The target is an SseB protein N-terminal domain-containing protein from Microbacterium.

Target sequence: MDTENLDNAPVLVAELDRLHADAGGAGIDGEIAVWKAATRLGVWFFINRGTDDAVVPYAVQPPGMAPVVCVYSCRERAAAAAAALGQGEDVVFGLLTPKALEYALALGERGAGGIVLDHPRIGLWTPMANVSRFGAWLVPQSAIRRVSADEA

Starting antibody Fv, with the heavy chain (HC) and light chain (LC) each numbered sequentially: VH: EVQLVESGGGLVQPGGSLRLSCAASGFTVSDYAIHWVRQAPGKGLEWVARINPEAGKTRYADSVKGRFTISADTSKNTAYLQMNSLRAEDTAVYYCARVGSGDFGLPAGFRYWGQGTLVTVSS VL: DIQMTQSPSSLSASVGDRVTITCRASQDDPGQGFKVIAWYQQKPGKAPKLLIYWNSRLQSGVPSRFSGSGSGTDFTLTISSLQPEDFATYYCQQLFDGRFTFGQGTKVEIK

Co-folded model of the target and the binder:
């Protein structure tokens, strides 16, 4: 089963919002908690700005920074961002989180400076050097609650 | 070895039609999008159209939309460009092309090109 | 609509020269941080040959004297020491929002 019919459980996605709200008073430890929870999602979602045979991920580029790749915690958040770009839902794609981390790091070798979660809703970003350490937080996919795209 | 071979070019009058073929070998056309890129004599490159045969999805440049139709026959491992209502400005060498595979599927530009086939639209 | 403008449109150079060709997108899109640029070489009567992809990645089999760089709207192809086989026309190409757009070309001629 590929990721076209998978989404994250809504309770896990909502937890990101709660952790992010709490992180405003907790500094770096709060940001780590958000990214750890995000890394324990089953699927990360991206937006394709290229073609199906030449994928280019949606990324923002703050002034003076390398591009920062946009990662989304659920299909709805990715689809809302795609709609704001004038794109349909068909440009949204997901990767199982272990593969999504590998993909993000490969983009680092191609000029990405980091990733940003649920832009613009959450907007928490991290440098690519930090992403290289996220693998330690992975849990087996069988231990992660997921839903079909229809249930989310 | 990936190869693309165009055929079907020739001389045609304005308003006429012509069908180009792009025969692929070394890969299955259902697995990759096929693109057409043209070059008018003495001019630069212009992307024309693409097809993803698996999904039947097509995209066209504005200059040809409504006049050209791209298609594929996976049993023959071949893509086609049906060109209707031809104009003098459609005179060009027509190439078919395929994107190369980079690591993690990152785009590697048009790595594979055919030799080109000349279409001349003249009265 | 993104248009790609190359500069210069032609140049004359000698073997051993450093050659720089620039490619400018008509508009910066701050909503997309990745700009994906490829560079091609074309000799008369031949199909284009991919040199550089993803802005700065050298295609397999292409000599290391070719390099690509740039960001935002401005991208550069550099040939560090021109060789006799490098006299050709060069094209940049951007992939953006599902569309492929080529620059108009830069002809590099022997002096």
């Amino acid at each position: 089963m590929d990721t076209e019919n998978l989404d994250n459980a809504p309770v896990l996605v909502a937890e990101l919002d709660r952790l992010h709200a709490d992180a405003g008073g907790a500094g770096i430890d709060g940001e780590i908690a958000v990214w750890k929870a995000a890394t324990r999602l089953g699927v990360w979602f991206f937006i394709n700005r290229g073609t199906d045979d030449a994928v280019v991920p949606y990324a923002v580029q703050p002034p003076g920074m390398a591009p920062v790749v946009c990662v989304y915690s659920c299909r709805e958040r990715a689809a809302a961002a795609a709609a704001a770009l004038g794109q349909g839902e068909d440009v949204v794609f997901g990767l199982l989180t272990p593969k999504a981390l590998e993909y993000a790091l490969a983009l680092g070798e191609r000029g990405a400076g980091g990733i940003v979660l649920d832009h613009p809703r959450i907007g928490l970003w991290t440098p690519m050097a930090n992403v290289s350490r996220f693998g330690a937080w992975l849990v087996p996919q069988s231990a992660i609650r997921r839903v079909s795209a229809d249930e989310a | 070895e990936v190869q693309l071979v165009e055929s079907g070019g020739g001389l045609v009058q304005p308003g006429g039609s012509l069908r180009l073929s792009c025969a692929a070998s070394g890969f299955t056309v259902s697995d990759y999008a096929i693109h057409w890129v043209r070059q008018a004599p003495g001019k630069g490159l212009e992307w024309v159209a693409r097809i993803n045969p698996e999904a039947g999805k097509t995209r066209y440049a504005d200059s040809v939309k409504g006049r050209f139709t791209i298609s594929a026959d996976t049993s023959k491992n071949t893509a086609y460009l049906q060109m209707n209502s031809l104009r003098a400005e459609d005179t060009a060498v027509y190439y078919c092309a395929r994107v190369g595979s980079g690591d993690f599927g990152l785009p590697a530009g048009f790595r594979y090109w055919g030799q080109g086939t000349l279409v001349t639209v003249s009265s | 609509d993104i248009q790609m403008t190359q500069s210069p449109s032609s140049l004359s150079a000698s073997v051993g020269d450093r050659v720089t060709i620039t490619c400018r997108a008509s508009q910066d899109d701050p909503g997309q941080g990745f700009k994906v640029i490829a560079w091609y070489q074309q000799k008369p009567g031949k199909a284009p040959k991919l040199l550089i992809y993803w802005n700065s990645r050298l295609q397999s089999g292409v000599p290391s004297r070719f390099s690509g760089s740039g960001s935002g709207t401005d991208f550069t192809l550099t040939i560090s020491s021109l060789q006799p086989e490098d006299f050709a026309t060069y094209y940049c190409q951007q992939l953006f929002d599902g569309r492929f757009t080529f620059g108009q070309g830069t002809k590099v001629e022997i002096k």

All the complexes here are computer models, and the binding outcomes drawn from them are predictions, not measurements.

## Mutant 1: CDR-H3 and CDR-L3

In our computational screen, HC Pro107Ala with LC Phe96Tyr is predicted to strengthen binding. Neither new side chain makes a steady contact, and HC 107 actually gives up its packing on target Ala54 and Val55. The gains come elsewhere: HC Leu106 reaches target Val55, HC Val99 meets target Asp53, and HC Lys57 forms a salt bridge with target Asp90. Removing a rigid proline may let the loop settle differently. This mutant becomes the parent sequence.

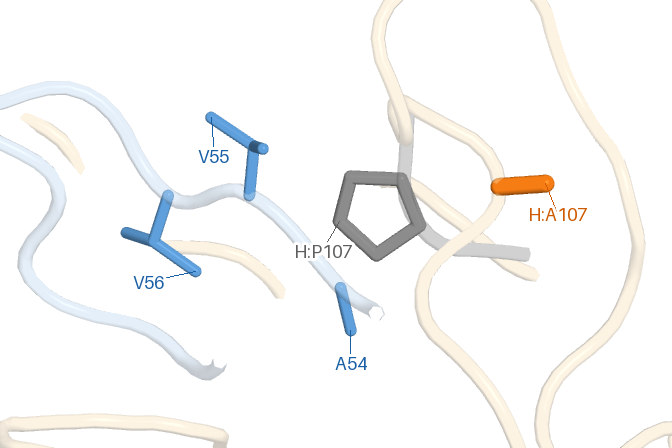
HC Pro107Ala beside target Ala54, Val55 and Val56, with the old side chain gray, the new one orange and the target blue. Only one of the repeated predictions is pictured each time, with dashes for its possible hydrogen bonds; the text counts only contacts that most of the models share.

## Mutant 2: CDR-H3 and CDR-L1

Predicted affinity for the HC Gly105Lys, LC Gly31Asp mutant goes up. HC Lys105 keeps the glycine's backbone hydrogen bond to target Val55, packs against target Asp53 and Val55, and bonds to the backbone of target Asp52. A long, positive side chain plausibly suits this acidic loop. LC Asp31 adds a contact with target Leu85, so either mutation could help, even though HC Arg50 loses its salt bridge to target Asp52. Both are carried forward.

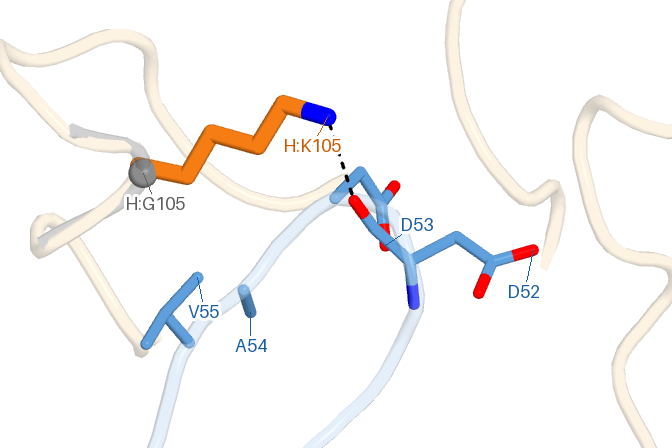
HC Gly105Lys with target residues Asp52 through Val55.

## Mutant 3: CDR-L1 and CDR-L3

The binder bearing LC Phe34Leu and LC Asp97Ala is predicted to stick about as well as the parent sequence, which stays in place. Leucine misses target Pro57 but still covers target Ala59, Pro67, Gly111 and Ala112, suggesting that this nonpolar patch can do without an aromatic ring. LC Ala97 loses both a salt bridge and a backbone bond to target Arg49, at little apparent cost.

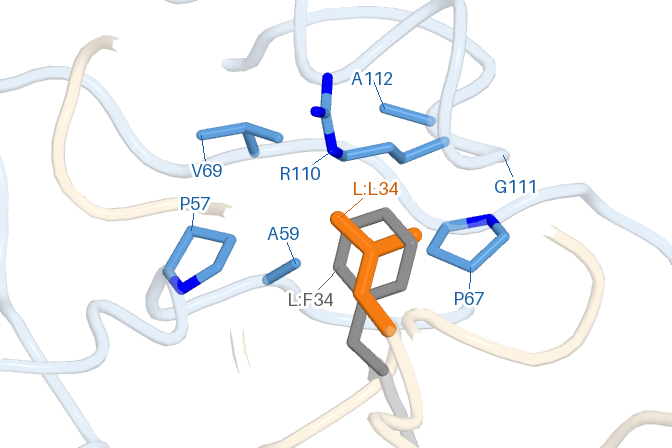
LC Phe34Leu among target residues including Pro57, Ala59, Pro67 and Ala112.

## Mutant 4: CDR-H3 and CDR-L3

For HC Leu106Gly with LC Gly98Asp, we'd expect binding to be far weaker than the parent sequence's. HC Leu106 bridges target loop residue Val55 and helix residues Tyr103, Leu107 and Arg110, and glycine has no side chain to fill that space. LC Asp98, meanwhile, trades backbone bonds to target Arg49 and Gly50 for a contact with target Thr51. Either loss could explain the drop, and neither mutation is kept.

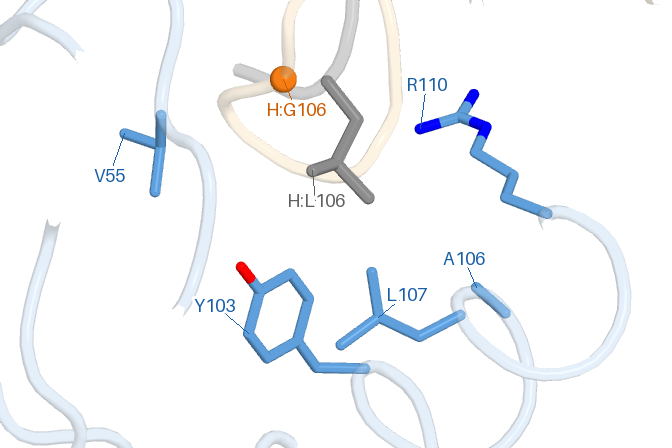
HC Leu106Gly with target Val55, Tyr103, Ala106, Leu107 and Arg110.

## Mutant 5: CDR-L1 and CDR-L3

LC Phe34Ser together with LC Phe100Lys is predicted to weaken binding severely, and the pair is dropped. The modeled complex is too uncertain to read new contacts from. In the parent sequence, LC Phe34 covers the nonpolar patch around target Pro67, and LC Phe100 rests on target Thr51. Replacing both rings with polar side chains probably removes too much hydrophobic packing.

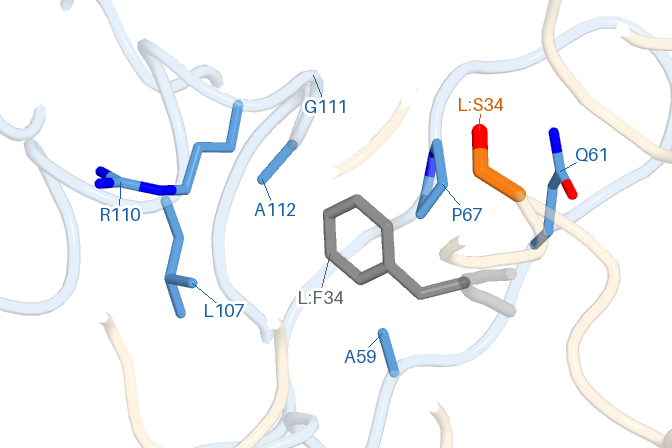
LC Phe34Ser laid onto the parent sequence's pose, near target Ala59, Pro67, Gly111 and Ala112.

## Mutant 6: CDR-H2 and CDR-H3

With HC Pro53Val and HC Phe104Ala, predicted affinity goes down, so the parent sequence stands. HC 53 has little to do with the target in either form. HC Phe104, however, lies against target Leu95, Glu102 and Tyr103, whereas the alanine ends up by target Asp53 and Val55. Leaving that helical surface without its ring is the likelier cause.

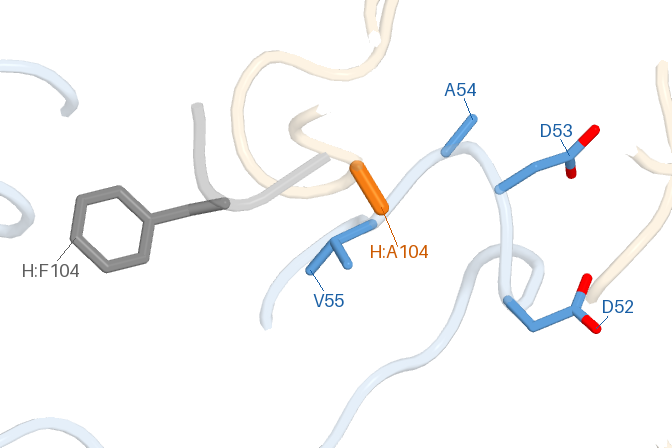
HC Phe104Ala near target Asp52 through Val55, with the parent sequence laid onto the new pose.

## Mutant 7: CDR-H2 and CDR-L1

A binder carrying HC Pro53Ile and LC Gln32Ser is expected to hold on about as well as the parent sequence, and is not adopted. HC Ile53 finds no steady partner. LC Gln32 only grazes target Ala59, and serine just brushes that residue and target Arg49, so little is at stake.

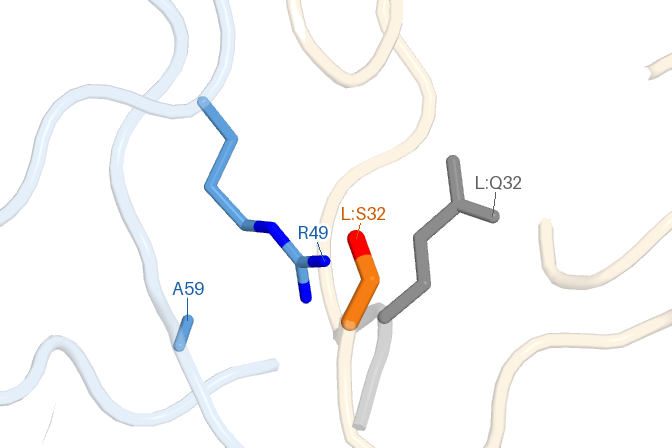
LC Gln32Ser with target Arg49 and Ala59.

## Mutant 8: CDR-H1 and CDR-L1

For HC Ala33Lys with LC Phe34Tyr, we'd expect binding on par with the parent sequence, which we keep. HC Lys33 packs against target Asp53 in place of a backbone bond, but forms no salt bridge. LC Tyr34 retains most of the phenylalanine's packing and hydrogen-bonds to the backbone of target Arg110. Like leucine, it seems hydrophobic enough for this patch.

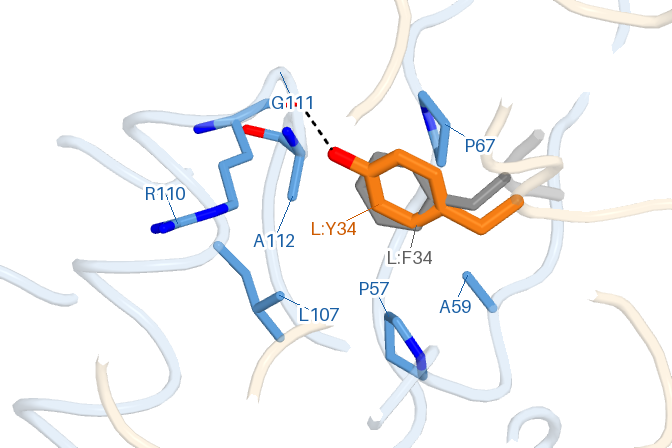
LC Phe34Tyr among target residues including Pro57, Ala59, Pro67, Arg110 and Ala112.

## Mutant 9: CDR-H2 and CDR-L2

Our screen predicts that HC Asn52Ser with LC Arg57Lys leaves binding about the same. Serine preserves the asparagine's hydrogen bond to target Asp52. LC Lys57 still packs on target Arg110, without the close approach of positive charges seen with arginine. Both swaps conserve the main contact, and neither is kept.

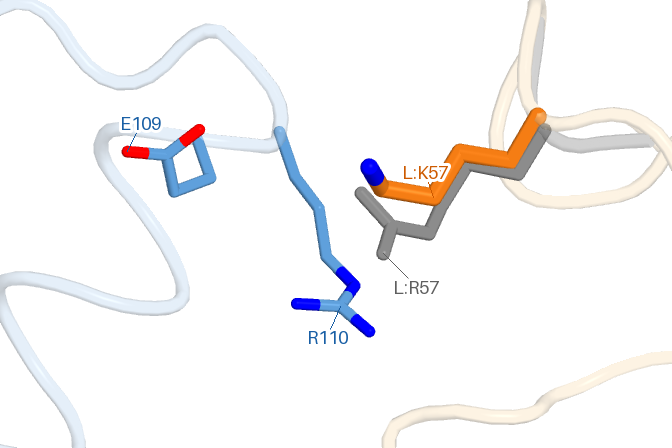
LC Arg57Lys beside target Glu109 and Arg110.

## Mutant 10: CDR-H3 and CDR-L1

Computed affinity for the HC Phe104Tyr, LC Gly33Ser mutant falls, and it is set aside. HC Tyr104 gains a hydrogen bond to target Glu102 but loses target Leu95, so the hydroxyl may pull the ring off its best seat. LC Ser33 also loses the glycine's backbone bond to target Ala59, leaving two possible causes.

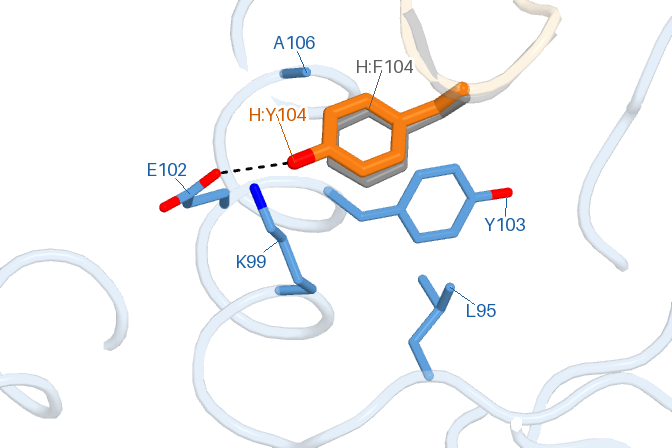
HC Phe104Tyr with target Leu95, Lys99, Glu102, Tyr103 and Ala106.

## Mutant 11: CDR-L1 and CDR-L2

The binder with LC Val36Leu and LC Arg57Ala is predicted to stick less well than the parent sequence and is not kept. LC Leu36 still packs on target Val56, while LC Ala57 no longer reaches target Arg110. That lost packing may outweigh any relief from charge repulsion, although the bulkier leucine could also be responsible.

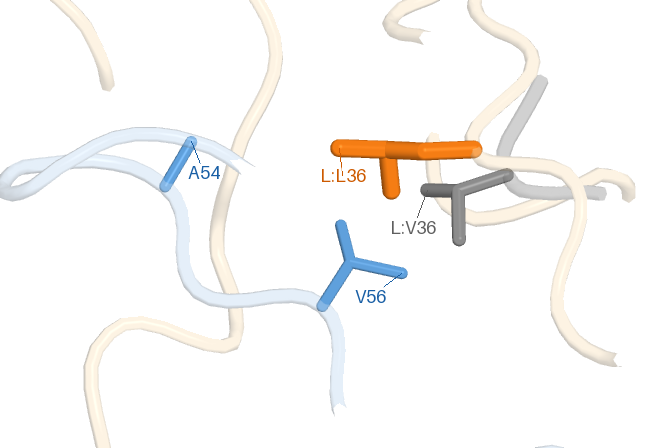
LC Val36Leu beside target Ala54 and Val56.

## Mutant 12: CDR-H2 and CDR-L1

With HC Asn52Ile and LC Asp29Lys, we'd expect binding to match the parent sequence's, so nothing is carried forward. Isoleucine touches target Asp52 but cannot hydrogen-bond through its side chain, and the LC charge reversal removes a salt bridge to target Arg49. A new salt bridge between HC Lys57 and target Asp52 may compensate, or the lost bonds may simply be worth little.

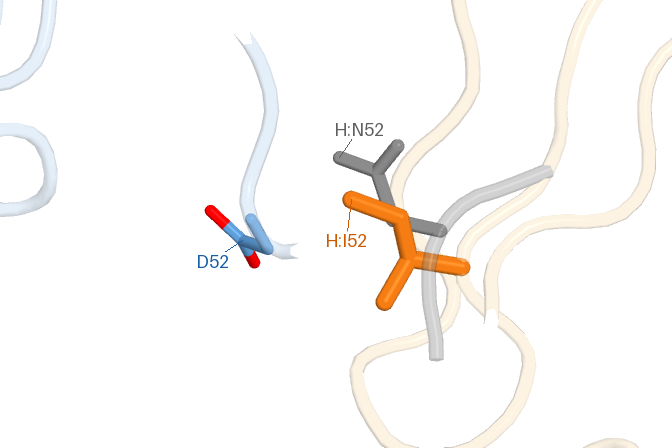
HC Asn52Ile next to target Asp52.

## Mutant 13: CDR-H2 and CDR-L2

In the models, HC Pro53Ile with LC Arg57Tyr leaves binding essentially unchanged, and the parent sequence remains. HC Ile53 again has no steady contact. LC Tyr57 packs on target Arg110 and bonds to the backbone of target Glu109. Arginine, lysine and tyrosine all reach target Arg110 where alanine does not, suggesting that size matters more than charge here.

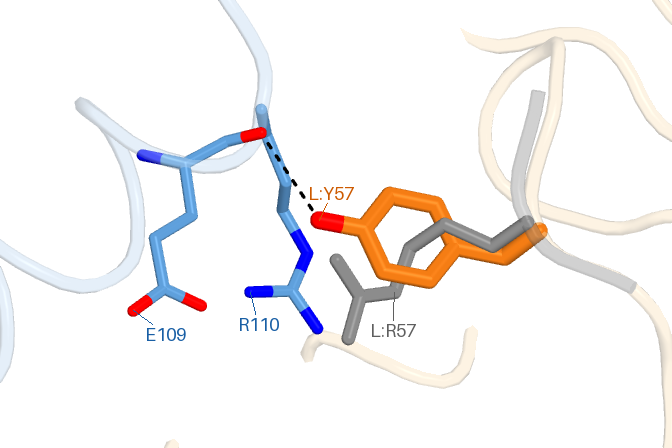
LC Arg57Tyr beside target Glu109 and Arg110.

## Mutant 14: CDR-H1 and CDR-L1

Predicted affinity for HC Tyr32Phe with LC Gly33Ser stays about level, and neither is adopted. HC 32 loses only a glancing contact with target Asp53. This time LC Ser33 bonds to the backbone of target Ala59 and Gln61 and packs on target Ala59, Val60 and Pro67. Serine can apparently fit, which points tentatively to HC Phe104Tyr as the problem in mutant 10.

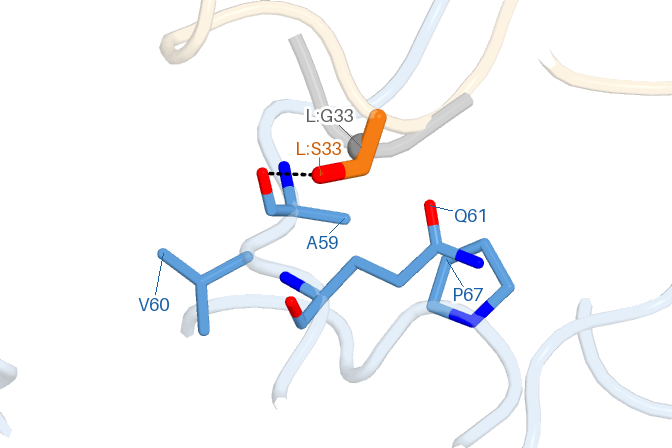
LC Gly33Ser with target Ala59, Val60, Gln61 and Pro67.

## Mutant 15: CDR-H2 and CDR-H3

The binder bearing HC Asn52Asp and HC Phe104Gly is predicted to stick worse than the parent sequence, and is discarded. HC Asp52 replaces a hydrogen bond with a negative charge close to the target's own Asp52, while HC Gly104 abandons the helical surface. Both are plausible penalties, and a new salt bridge from HC Asp103 to target Arg110 does not make up the difference.

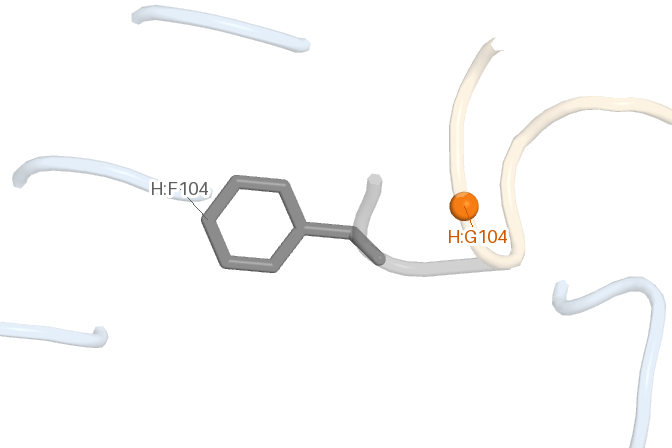
HC Phe104Gly with the parent sequence laid onto the new pose, and no target residue close enough to draw.

## Mutant 16: CDR-H1 and CDR-L3

For HC His35Gln with LC Tyr96Trp, we'd expect stronger binding than the parent sequence's. HC 35 makes no steady contact before or after. LC 96 gives up a hydrogen bond and packing with target Arg49 to settle on target Val56, a plausible partner for a large hydrophobic ring. HC Ala107 also gains packing on target Ala54 and a backbone bond to target Val55, although HC Lys105 loses some contacts. We can't separate the two mutations, and both join the parent sequence.

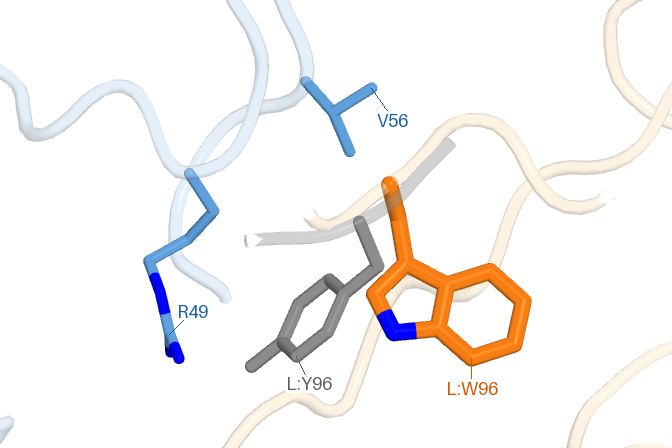
LC Tyr96Trp with target Arg49 and Val56.

## Mutant 17: CDR-H2

Our screen predicts no real change in binding from HC Asn52Ser with HC Ala55Gly. Serine hydrogen-bonds to target Asp52, which the asparagine now only skims, and HC 55 has no steady contact either way. The extra bond seems to add little, and the parent sequence is retained.

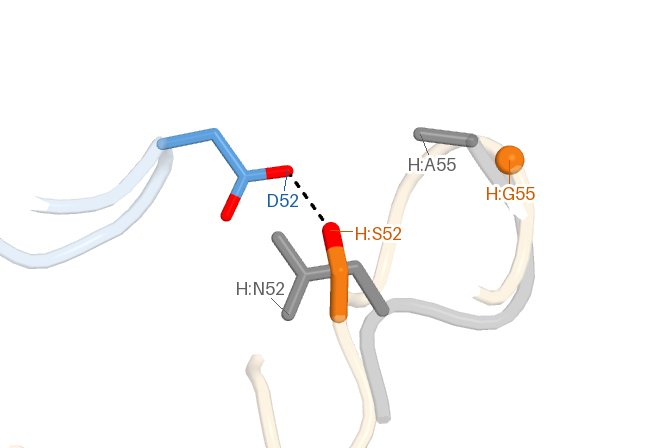
HC Asn52Ser and HC Ala55Gly near target Asp52.

## What this target wants

The best design is mutant 16, with a confidently modeled interface and far stronger predicted binding than the starting antibody. It carries HC His35Gln, Gly105Lys and Pro107Ala, plus LC Gly31Asp and Phe96Trp (by way of tyrosine).

Final sequence: VH: EVQLVESGGGLVQPGGSLRLSCAASGFTVSDYAIQWVRQAPGKGLEWVARINPEAGKTRYADSVKGRFTISADTSKNTAYLQMNSLRAEDTAVYYCARVGSGDFKLAAGFRYWGQGTLVTVSS VL: DIQMTQSPSSLSASVGDRVTITCRASQDDPDQGFKVIAWYQQKPGKAPKLLIYWNSRLQSGVPSRFSGSGSGTDFTLTISSLQPEDFATYYCQQLWDGRFTFGQGTKVEIK

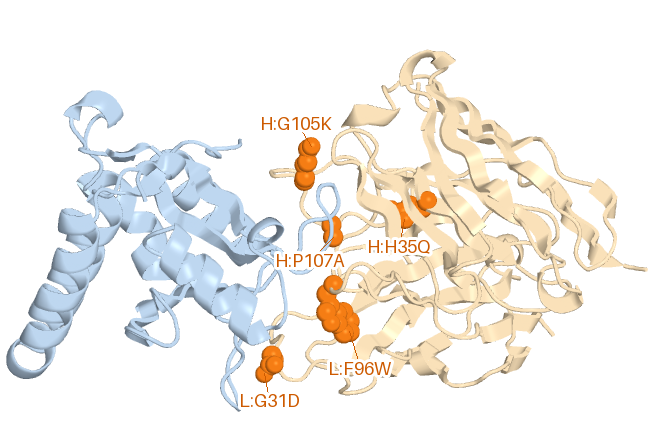
The final complex, with the target pale blue, the binder pale orange and side chains that differ from the start as orange spheres.

Every mutant pairs two changes, so lessons about single positions are inferences. The predictions favor hydrophobic packing from CDR-H3, with phenylalanine at HC 104 against target Leu95, Glu102 and Tyr103, and leucine at HC 106 between target Val55 and Leu107. Beside them, HC Lys105 and Ala107 hold the target's Asp53 to Val55 loop, partly through backbone bonds.

On the light chain, they favor a sizable hydrophobic residue at LC 34 (phenylalanine, leucine or tyrosine) over target Ala59 and Pro67, tryptophan at LC 96 against target Val56, and a long or aromatic side chain at LC 57 against target Arg110. LC Trp54, never varied, also packs broadly across target Val56, Pro57, Leu107 and Arg110. Individual salt bridges to target Arg49 look dispensable, and HC 52 and 53 are fairly forgiving.

The predictions argue against shrinking HC 104, HC 106 or LC 57, adding a hydroxyl at HC 104, or swapping LC Phe34 and Phe100 together for polar residues. Aspartate at HC 52 or LC 98 and leucine at LC 36 also deserve caution, since each appears only in a mutant with weaker predicted binding.